User: The target is a DUF2513 domain-containing protein from Bacteria, with this sequence: MKRNMELVRELLLLIESNNDRRELDIPDDWDREFVAYHLKILDQAGFIKNNTKWADNKPMWMFASITWEGHEFLDSIRNDDVWSKTKAGIKQKGLEIGNVPIEVLKEYAKLQMKNLFGLE
The starting binder is a 67-residue minibinder, with this sequence: SLQERFEAFLIAAASRDPAEIERARRRAVAFLRRLRRRRGVSRRARRLYSSLERAIERYYRSSLESQ

Structure prediction before any mutation:
Amino acid sequence: MKRNMELVRELLLLIESNNDRRELDIPDDWDREFVAYHLKILDQAGFIKNNTKWADNKPMWMFASITWEGHEFLDSIRNDDVWSKTKAGIKQKGLEIGNVPIEVLKEYAKLQMKNLFGLE
Amino acid sequence: SLQERFEAFLIAAASRDPAEIERARRRAVAFLRRLRRRRGVSRRARRLYSSLERAIERYYRSSLESQ
Repeated sequence: MKRNMELVRELLLLIESNNDRRELDIPDDWDREFVAYHLKILDQAGFIKNNTKWADNKPMWMFASITWEGHEFLDSIRNDDVWSKTKAGIKQKGLEIGNVPIEVLKEYAKLQMKNLFGLE
Repeated sequence: SLQERFEAFLIAAASRDPAEIERARRRAVAFLRRLRRRRGVSRRARRLYSSLERAIERYYRSSLESQ
């Protein structure tokens, strides 16, 4: 499975807004195994604590909480204008955003925020 | 410009070529250090330059360990 950075951003927003006492409210039209894959790699990156439970080889119960590092990453990309400019800049360089290392993507997004809002 | 230097590092990192990553890292870090030494640089700007440098160095060290 390939990383989908739009899904990564949407999952972090969903997890941040969720009470960690409750199962994640994953939209019905999303592929649950694809979501579970992204929860796994977000956990590996240290952005969430993933507690998804499996039954019959399917992700049955999806729980996650966001970490400090996950908050900081999300903060760099949550603004729609910043995110759009980040994606456009990467595409303009002939790069696929899913292949950009996450720490580098975070700092590139912060640079776009500076360029858009003069935050230095 | 900082934008261009960081984008060069992005391209190098995406290529996963250790020699290109090393070269791009050196150039970006040197540029960031030069920016921090300039007079009149705001505290916020210094923090940004330091954050960018740390991210580049962390990525680079991680790339060496995966070889």
Which part of the target matters here, and what kind of evidence do we have?

Reply: The site is mostly one face of two target helices. One carries K85, G89, I90 and K93. The other carries N99, E103, V104, E107, Y108, K110, L111, Q112, K114 and N115. L95, V100 and P101 lie in the loop between them, and L119 and E120 in the tail. So the surface mixes greasy patches with charges of both signs. The binder has three helices. Every structure and every verdict on binding here is computed from a modeled interface, not measured. For the starting sequence, the model doesn't settle on a dependable placement, so its contacts can't be read.

User: Start with L10→K, in the binder's helix 1. What does it do?

Reply: It is a poorer predicted binder, so the parent sequence stays as it is. Neither version has a dependable placement, so no contacts explain the drop. K10 replaces a greasy side chain with a charged one, which may suit this position less well.

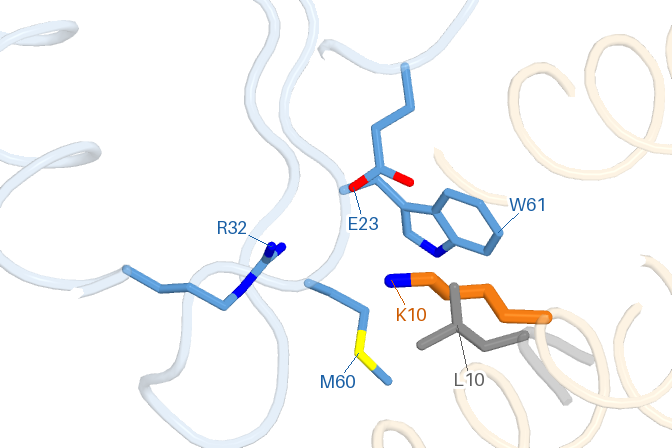
L10→K, with the old side chain in gray, the new one in orange and the target's E23, R32, M60 and W61 in blue, the old binder laid onto the new pose. Each close-up shows one of several predicted models, with close polar atoms joined by dashes; a bond that most other predictions lack is treated as absent in the text.

User: Next, from the same parent sequence, R58→H in helix 3. Does the smaller, more weakly basic side chain matter?

Reply: Computed binding is essentially unchanged, and the parent sequence stays. The placement is still unsettled, so the contacts can't say why. Perhaps this position simply doesn't depend on a full arginine charge.

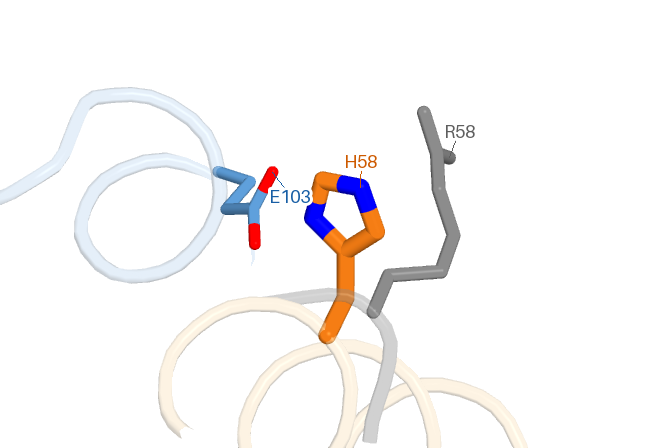
R58→H, drawn with the target's E103.

User: What about three changes together: E7→I in helix 1, with A45→V and Y59→A in helix 3?

Reply: The set is computed to be unfavorable, and it isn't kept. I7 gives up a negative charge, V45 is slightly bulkier than alanine, and A59 removes an aromatic ring. Any of these could hurt, but with no reliable contacts and no variant separating them, none can be blamed.

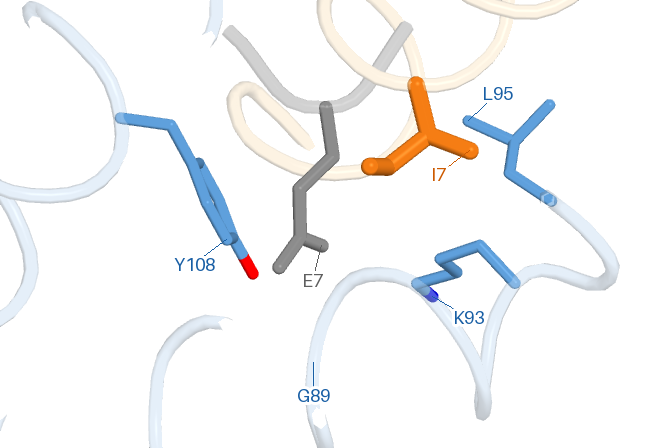
E7→I, drawn with the target's G89, K93, L95 and Y108.

User: Another triple: A13→D in helix 1, plus S51→K and L52→S in helix 3?

Reply: This is also a poorer predicted binder, and the parent sequence is retained. The set adds a negative charge at 13 and a positive one at 51, and takes a greasy side chain away at 52. Burying new charge is usually costly, which may be part of the story, but the model shows no trustworthy contacts to confirm it.

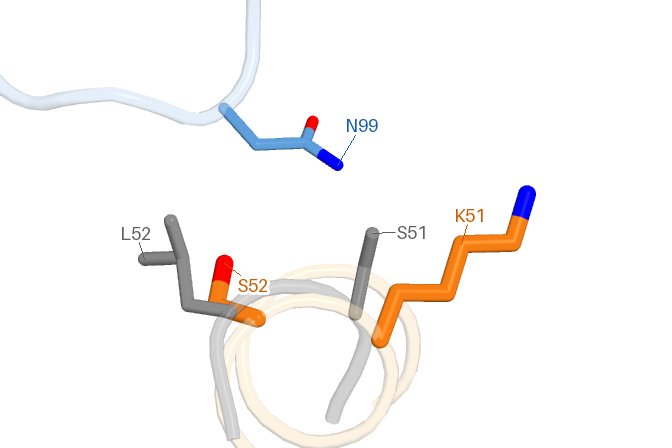
S51→K and L52→S, drawn with the target's N99, the old binder laid onto the new pose.

User: Back to position 10, this time with L10→F. Does it help to stay hydrophobic?

Reply: Not here: computed binding goes down, and leucine stays in the parent sequence. F10 is greasy but bulkier and rigid, so hydrophobic character alone doesn't seem to be enough. Shape may matter too, though no dependable contacts are available to test that.

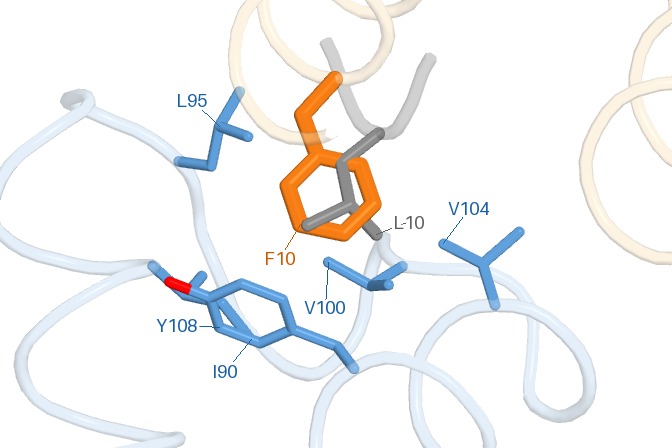
L10→F, drawn with the target's I90, L95, V100, V104 and Y108.

User: And L2→P, near the start of helix 1?

Reply: That is computed to be unfavorable, and the parent sequence carries on unchanged. Proline is smaller than leucine and stiffens the chain, so P2 may offer less greasy surface. The contacts can't settle it.

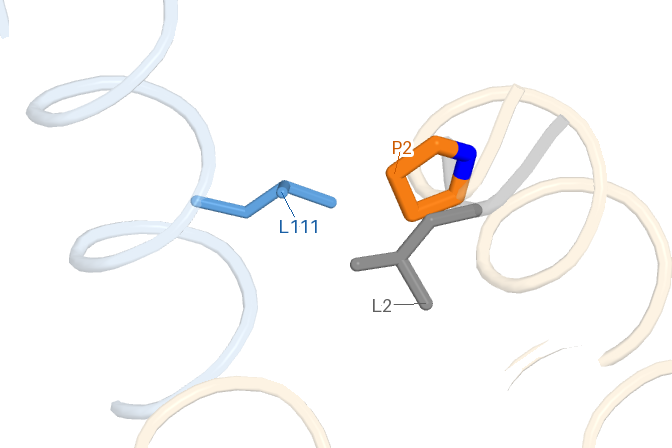
L2→P, drawn with the target's L111.

User: One residue along is Q3. What happens with Q3→Y?

Reply: Y3 makes a poorer predicted binder, and Q3 is kept. The change swaps a polar amide for a large aromatic ring. That may cost polar contact or create crowding, but the placement is too uncertain to tell which.

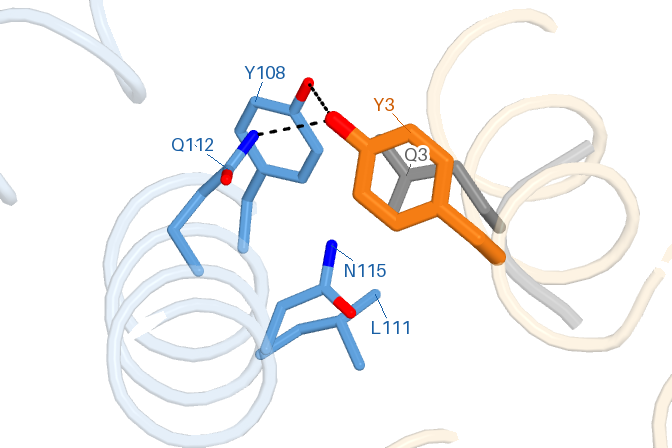
Q3→Y, drawn with the target's Y108, L111, Q112 and N115.

User: How about F6→W, one aromatic for a larger one in helix 1?

Reply: Computed binding falls, so F6 remains. The extra bulk of tryptophan may not fit, but that is only a guess from size, since neither version gives readable contacts.

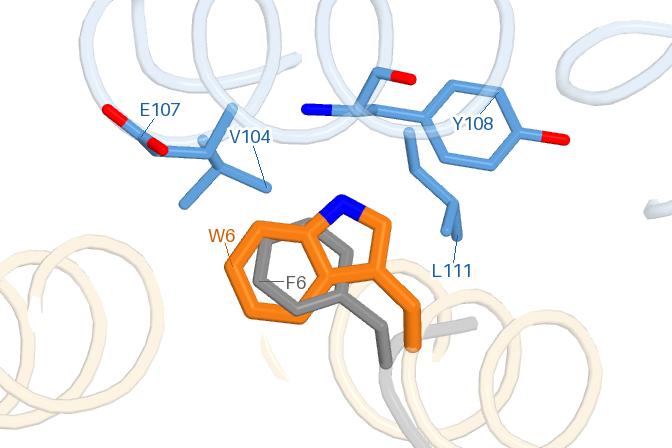
F6→W, drawn with the target's V104, E107, Y108 and L111.

User: Now three helix 1 changes at once: Q3→W, F6→L and L10→R?

Reply: Together they are a poorer predicted binder, and none is carried forward. Here Q3 gains a large ring, F6 loses one, and L10 becomes charged. The result echoes the drops seen with Y3 and K10, but this step doesn't show which change does the damage.

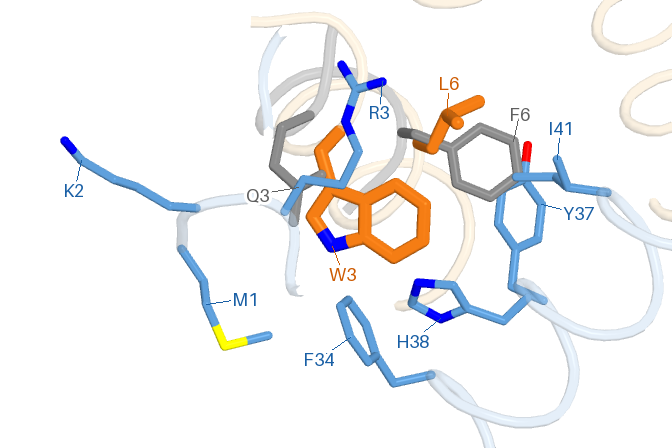
Q3→W and F6→L, drawn with the target's M1, K2, R3, F34, Y37, H38 and I41, the old binder laid onto the new pose.

User: What does S63→Q do, close to the end of helix 3?

Reply: Nothing much: the two versions are predicted to bind about equally, and S63 stays. Both side chains are polar and uncharged, and no dependable target contact is seen for either, so the position may have little influence.

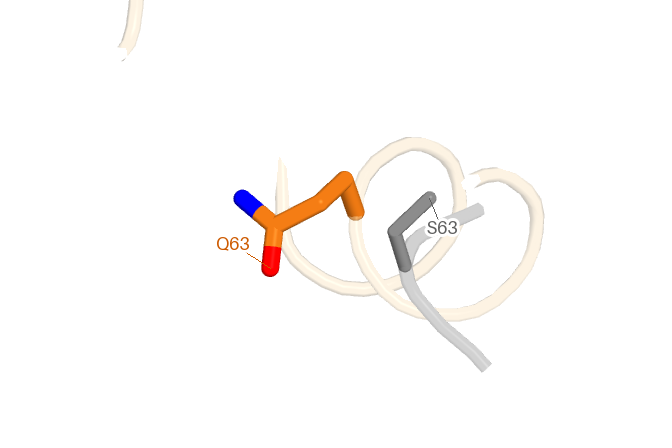
S63→Q, with no target residue close enough to be drawn.

User: And A14→V, towards the end of helix 1?

Reply: It is a far better predicted binder, and V14 joins the parent sequence. The model now settles on a placement, with V14 against the target's L95, N99 and V100. Valine's larger greasy side chain likely gives L95 and V100 more to rest against than alanine would. The old contacts were never readable, though, so a strict before-and-after comparison isn't possible.

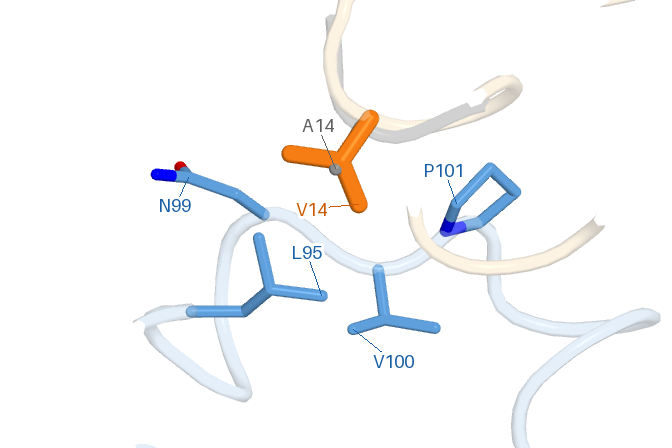
A14→V, drawn with the target's L95, N99, V100 and P101.

User: With V14 in place, what does I11→Y do in helix 1?

Reply: Computed binding goes down, and I11 is retained. I11 lies against the target's K93, whereas Y11 shifts to L95. Elsewhere, the binder's F6 loses its contact with L111. The bulky ring may disturb the fit around it.

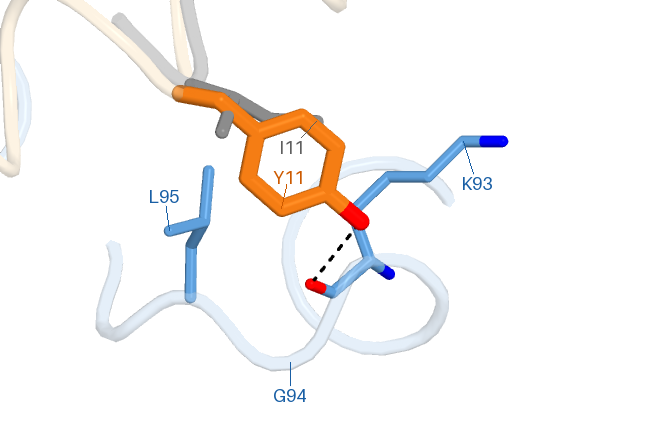
I11→Y, drawn with the target's K93, G94 and L95.

User: Then Q3→E and E7→D in helix 1, together with A45→V in helix 3?

Reply: The trio is computed to be unfavorable, so the parent sequence is unchanged. Q3 hydrogen-bonds to the target's Q112 and N115, but E3 keeps only N115. E7 forms a salt bridge with K93 and also touches and hydrogen-bonds to Y108. D7 keeps the salt bridge but loses Y108, perhaps because its side chain is shorter. A45 only grazes L119, while V45 rests on E120. L10 gains K93 and S42 gains E120, as I11 loses K93. These shifts overlap, so the blame can't be divided.

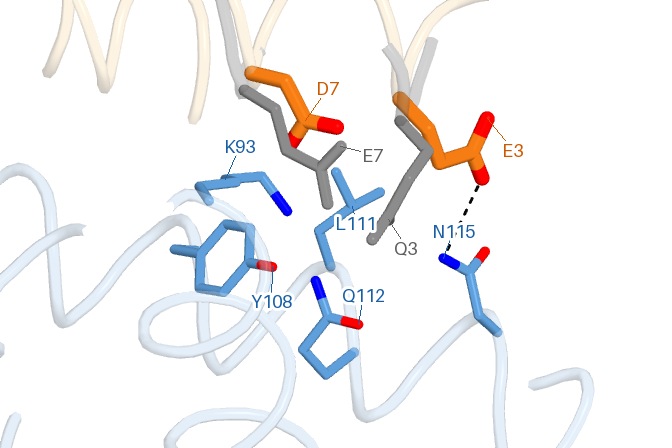
E7→D and Q3→E, drawn with the target's K93, Y108, L111, Q112 and N115.

User: What about L2→W, E7→R and F9→V, all in helix 1?

Reply: This is a far poorer predicted binder, and it is set aside. In the parent sequence, L2 covers the target's L111, E7 pairs with K93 and meets Y108, and F9 sits against V104. With the three changes, the model no longer finds a dependable placement. R7 would put a positive charge where E7 faces the positive K93, a likely problem, but the other two changes may contribute.

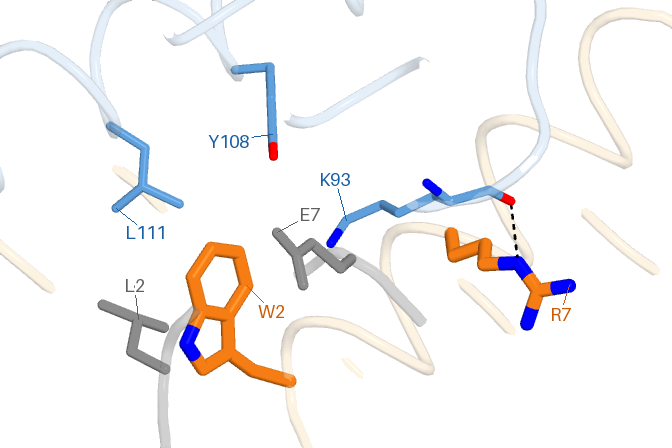
E7→R and L2→W, drawn with the target's K93, Y108 and L111.

User: Does F6→M work, given that methionine is also greasy but has no ring?

Reply: On this parent sequence, it is a poorer predicted binder, and F6 stays. F6 reaches the target's V104, E107, Y108 and L111, while M6 keeps only L111. The slimmer side chain probably covers less of that surface.

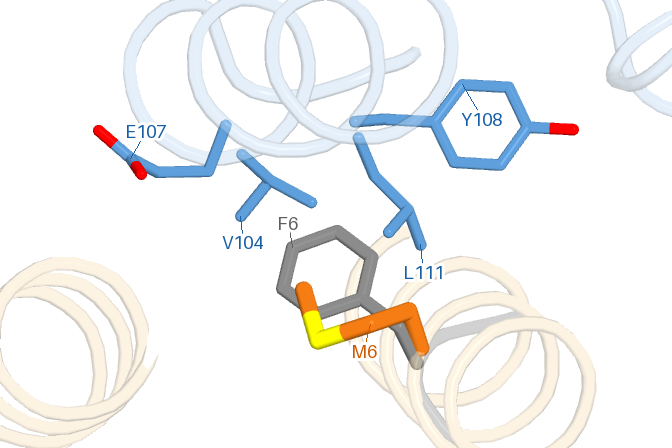
F6→M, drawn with the target's V104, E107, Y108 and L111.

User: And I11→T, a smaller and more polar choice than I11→Y?

Reply: Computed binding stays about level, and I11 is kept. The contact with the target's K93 weakens to a light touch on K93 and L95, and F6 again loses L111. Since Y11 also lost that F6 contact but was predicted to be worse, the loss alone doesn't explain the earlier drop. Position 11 may tolerate a small side chain better than a bulky one.

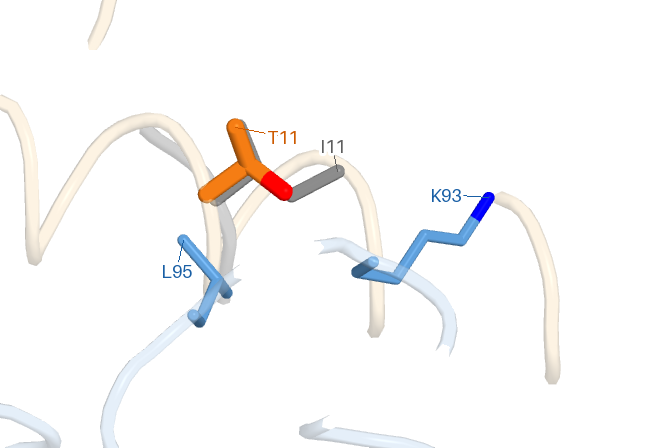
I11→T, drawn with the target's K93 and L95.

User: Position 10 once more, now with L10→M?

Reply: M10 is a better predicted binder and enters the parent sequence beside V14. L10 already touches the target's L95, V100, V104 and Y108; M10 keeps all four and adds I90. Methionine is long, flexible and uncharged, so it may reach further into this greasy patch without the rigid bulk of phenylalanine or the charge of lysine.

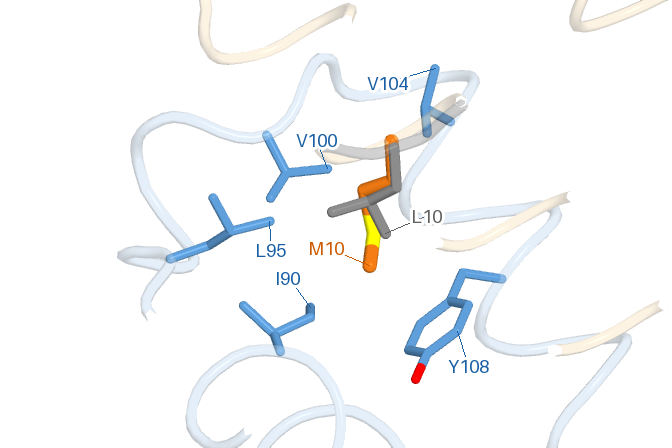
L10→M, drawn with the target's I90, L95, V100, V104 and Y108.

User: From there, what do F6→M in helix 1, P18→I in helix 2 and L52→V in helix 3 do together?

Reply: Computed binding goes up, and all three are carried forward. M6 keeps the target's E107 and Y108 but gives up V104 and L111. Q3 now touches Y108 and L111, and F9 touches V104, so neighbors may make up for the smaller side chain. V52 still rests on E107, as L52 did, and position 18 has no lasting target contact either way. There are losses too: M10 leaves L95, V14 leaves V100 and A55 leaves E107. F6→M alone was unfavorable on an earlier parent sequence, so the gain belongs to the set, not to any one change.

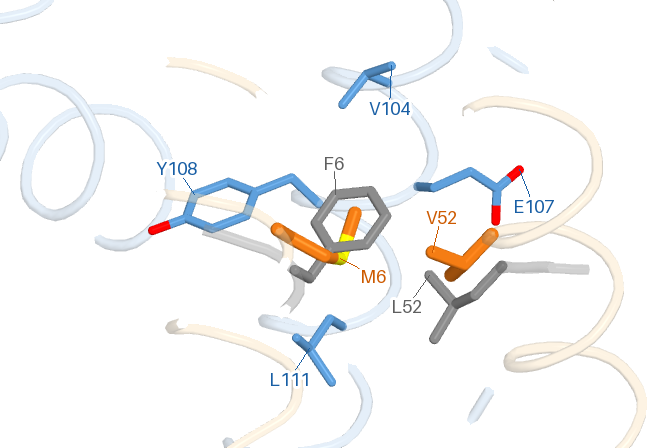
F6→M and L52→V, drawn with the target's V104, E107, Y108 and L111.

User: And E7→S, in helix 1 of this updated parent sequence?

Reply: It is a far poorer predicted binder, so E7 stays. E7 holds the target's K93 through a salt bridge and both touches and hydrogen-bonds to Y108. S7 still touches K93 but loses the rest. Q3 gains a hydrogen bond to Y108 and M6 gains contact with L111, yet these don't make up the difference. The likeliest reason is the loss of negative charge beside K93.

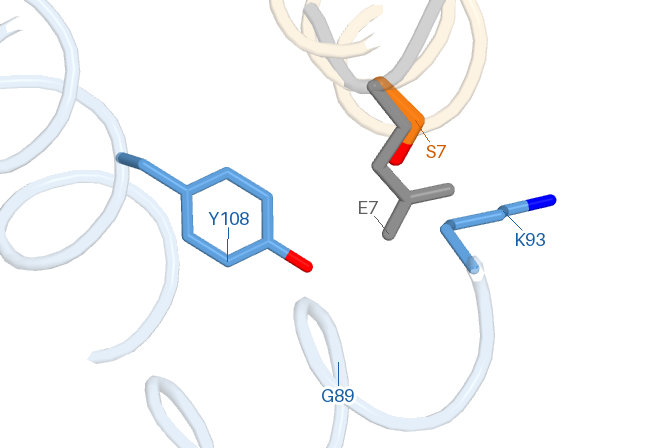
E7→S, drawn with the target's G89, K93 and Y108.

User: Which sequence is best overall, then, and how does it compare with the start?

Reply: The best is the parent sequence that E7→S failed to improve. It carries F6→M, L10→M, A14→V, P18→I and L52→V, and it is a far better predicted binder than the start, with a placement the model now supports well. Its sequence is: SLQERMEAFMIAAVSRDIAEIERARRRAVAFLRRLRRRRGVSRRARRLYSSVERAIERYYRSSLESQ

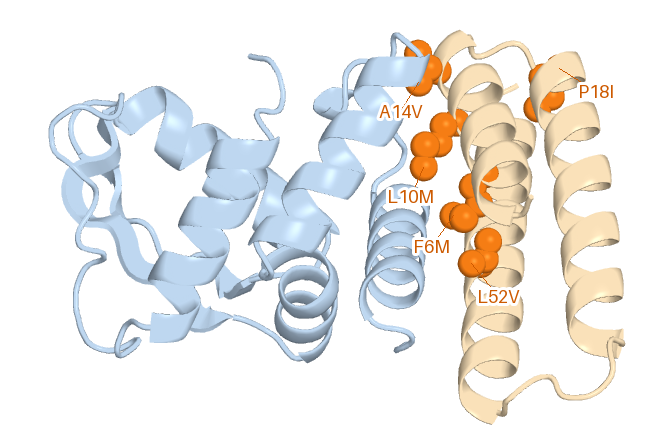
The whole final complex, with the target in pale blue, the binder in pale orange and the side chains that differ from the start as orange spheres.

User: What does this target want from a binder?

Reply: The predictions favor a helix 1 that carries most of the interface. At position 7, they favor glutamate, which pairs with the target's K93 and reaches Y108. Serine alone is much worse, and sets containing isoleucine, aspartate or arginine there also fall.

At position 10, they favor a long, flexible, greasy side chain against V100, V104 and Y108: methionine beats leucine, while lysine and phenylalanine do worse. At 14, valine is favored over alanine, beside L95 and N99. Position 11 tolerates threonine but not tyrosine.

Position 3 favors glutamine, which hydrogen-bonds to Q112 and N115; tyrosine is worse, as are the sets with tryptophan or glutamate. Leucine at 2 covers L111, and proline there is unfavorable. Position 6 depends on its surroundings: methionine loses to phenylalanine alone but belongs to a winning set, and tryptophan is worse.

Helix 3 adds support. L48 lies along K110, L111 and K114, S51 hydrogen-bonds to E107 and K110, V52 rests on E107, and Y59 meets P101. Sets that changed 51 and 52 to lysine and serine, or 59 to alanine, did worse, but those changes were never tested alone.

What to avoid, on these predictions, is losing the negative charge facing K93, putting positive charge at position 10, or adding large rings at 3, 10 or 11. Whether any of these designs really binds remains unknown.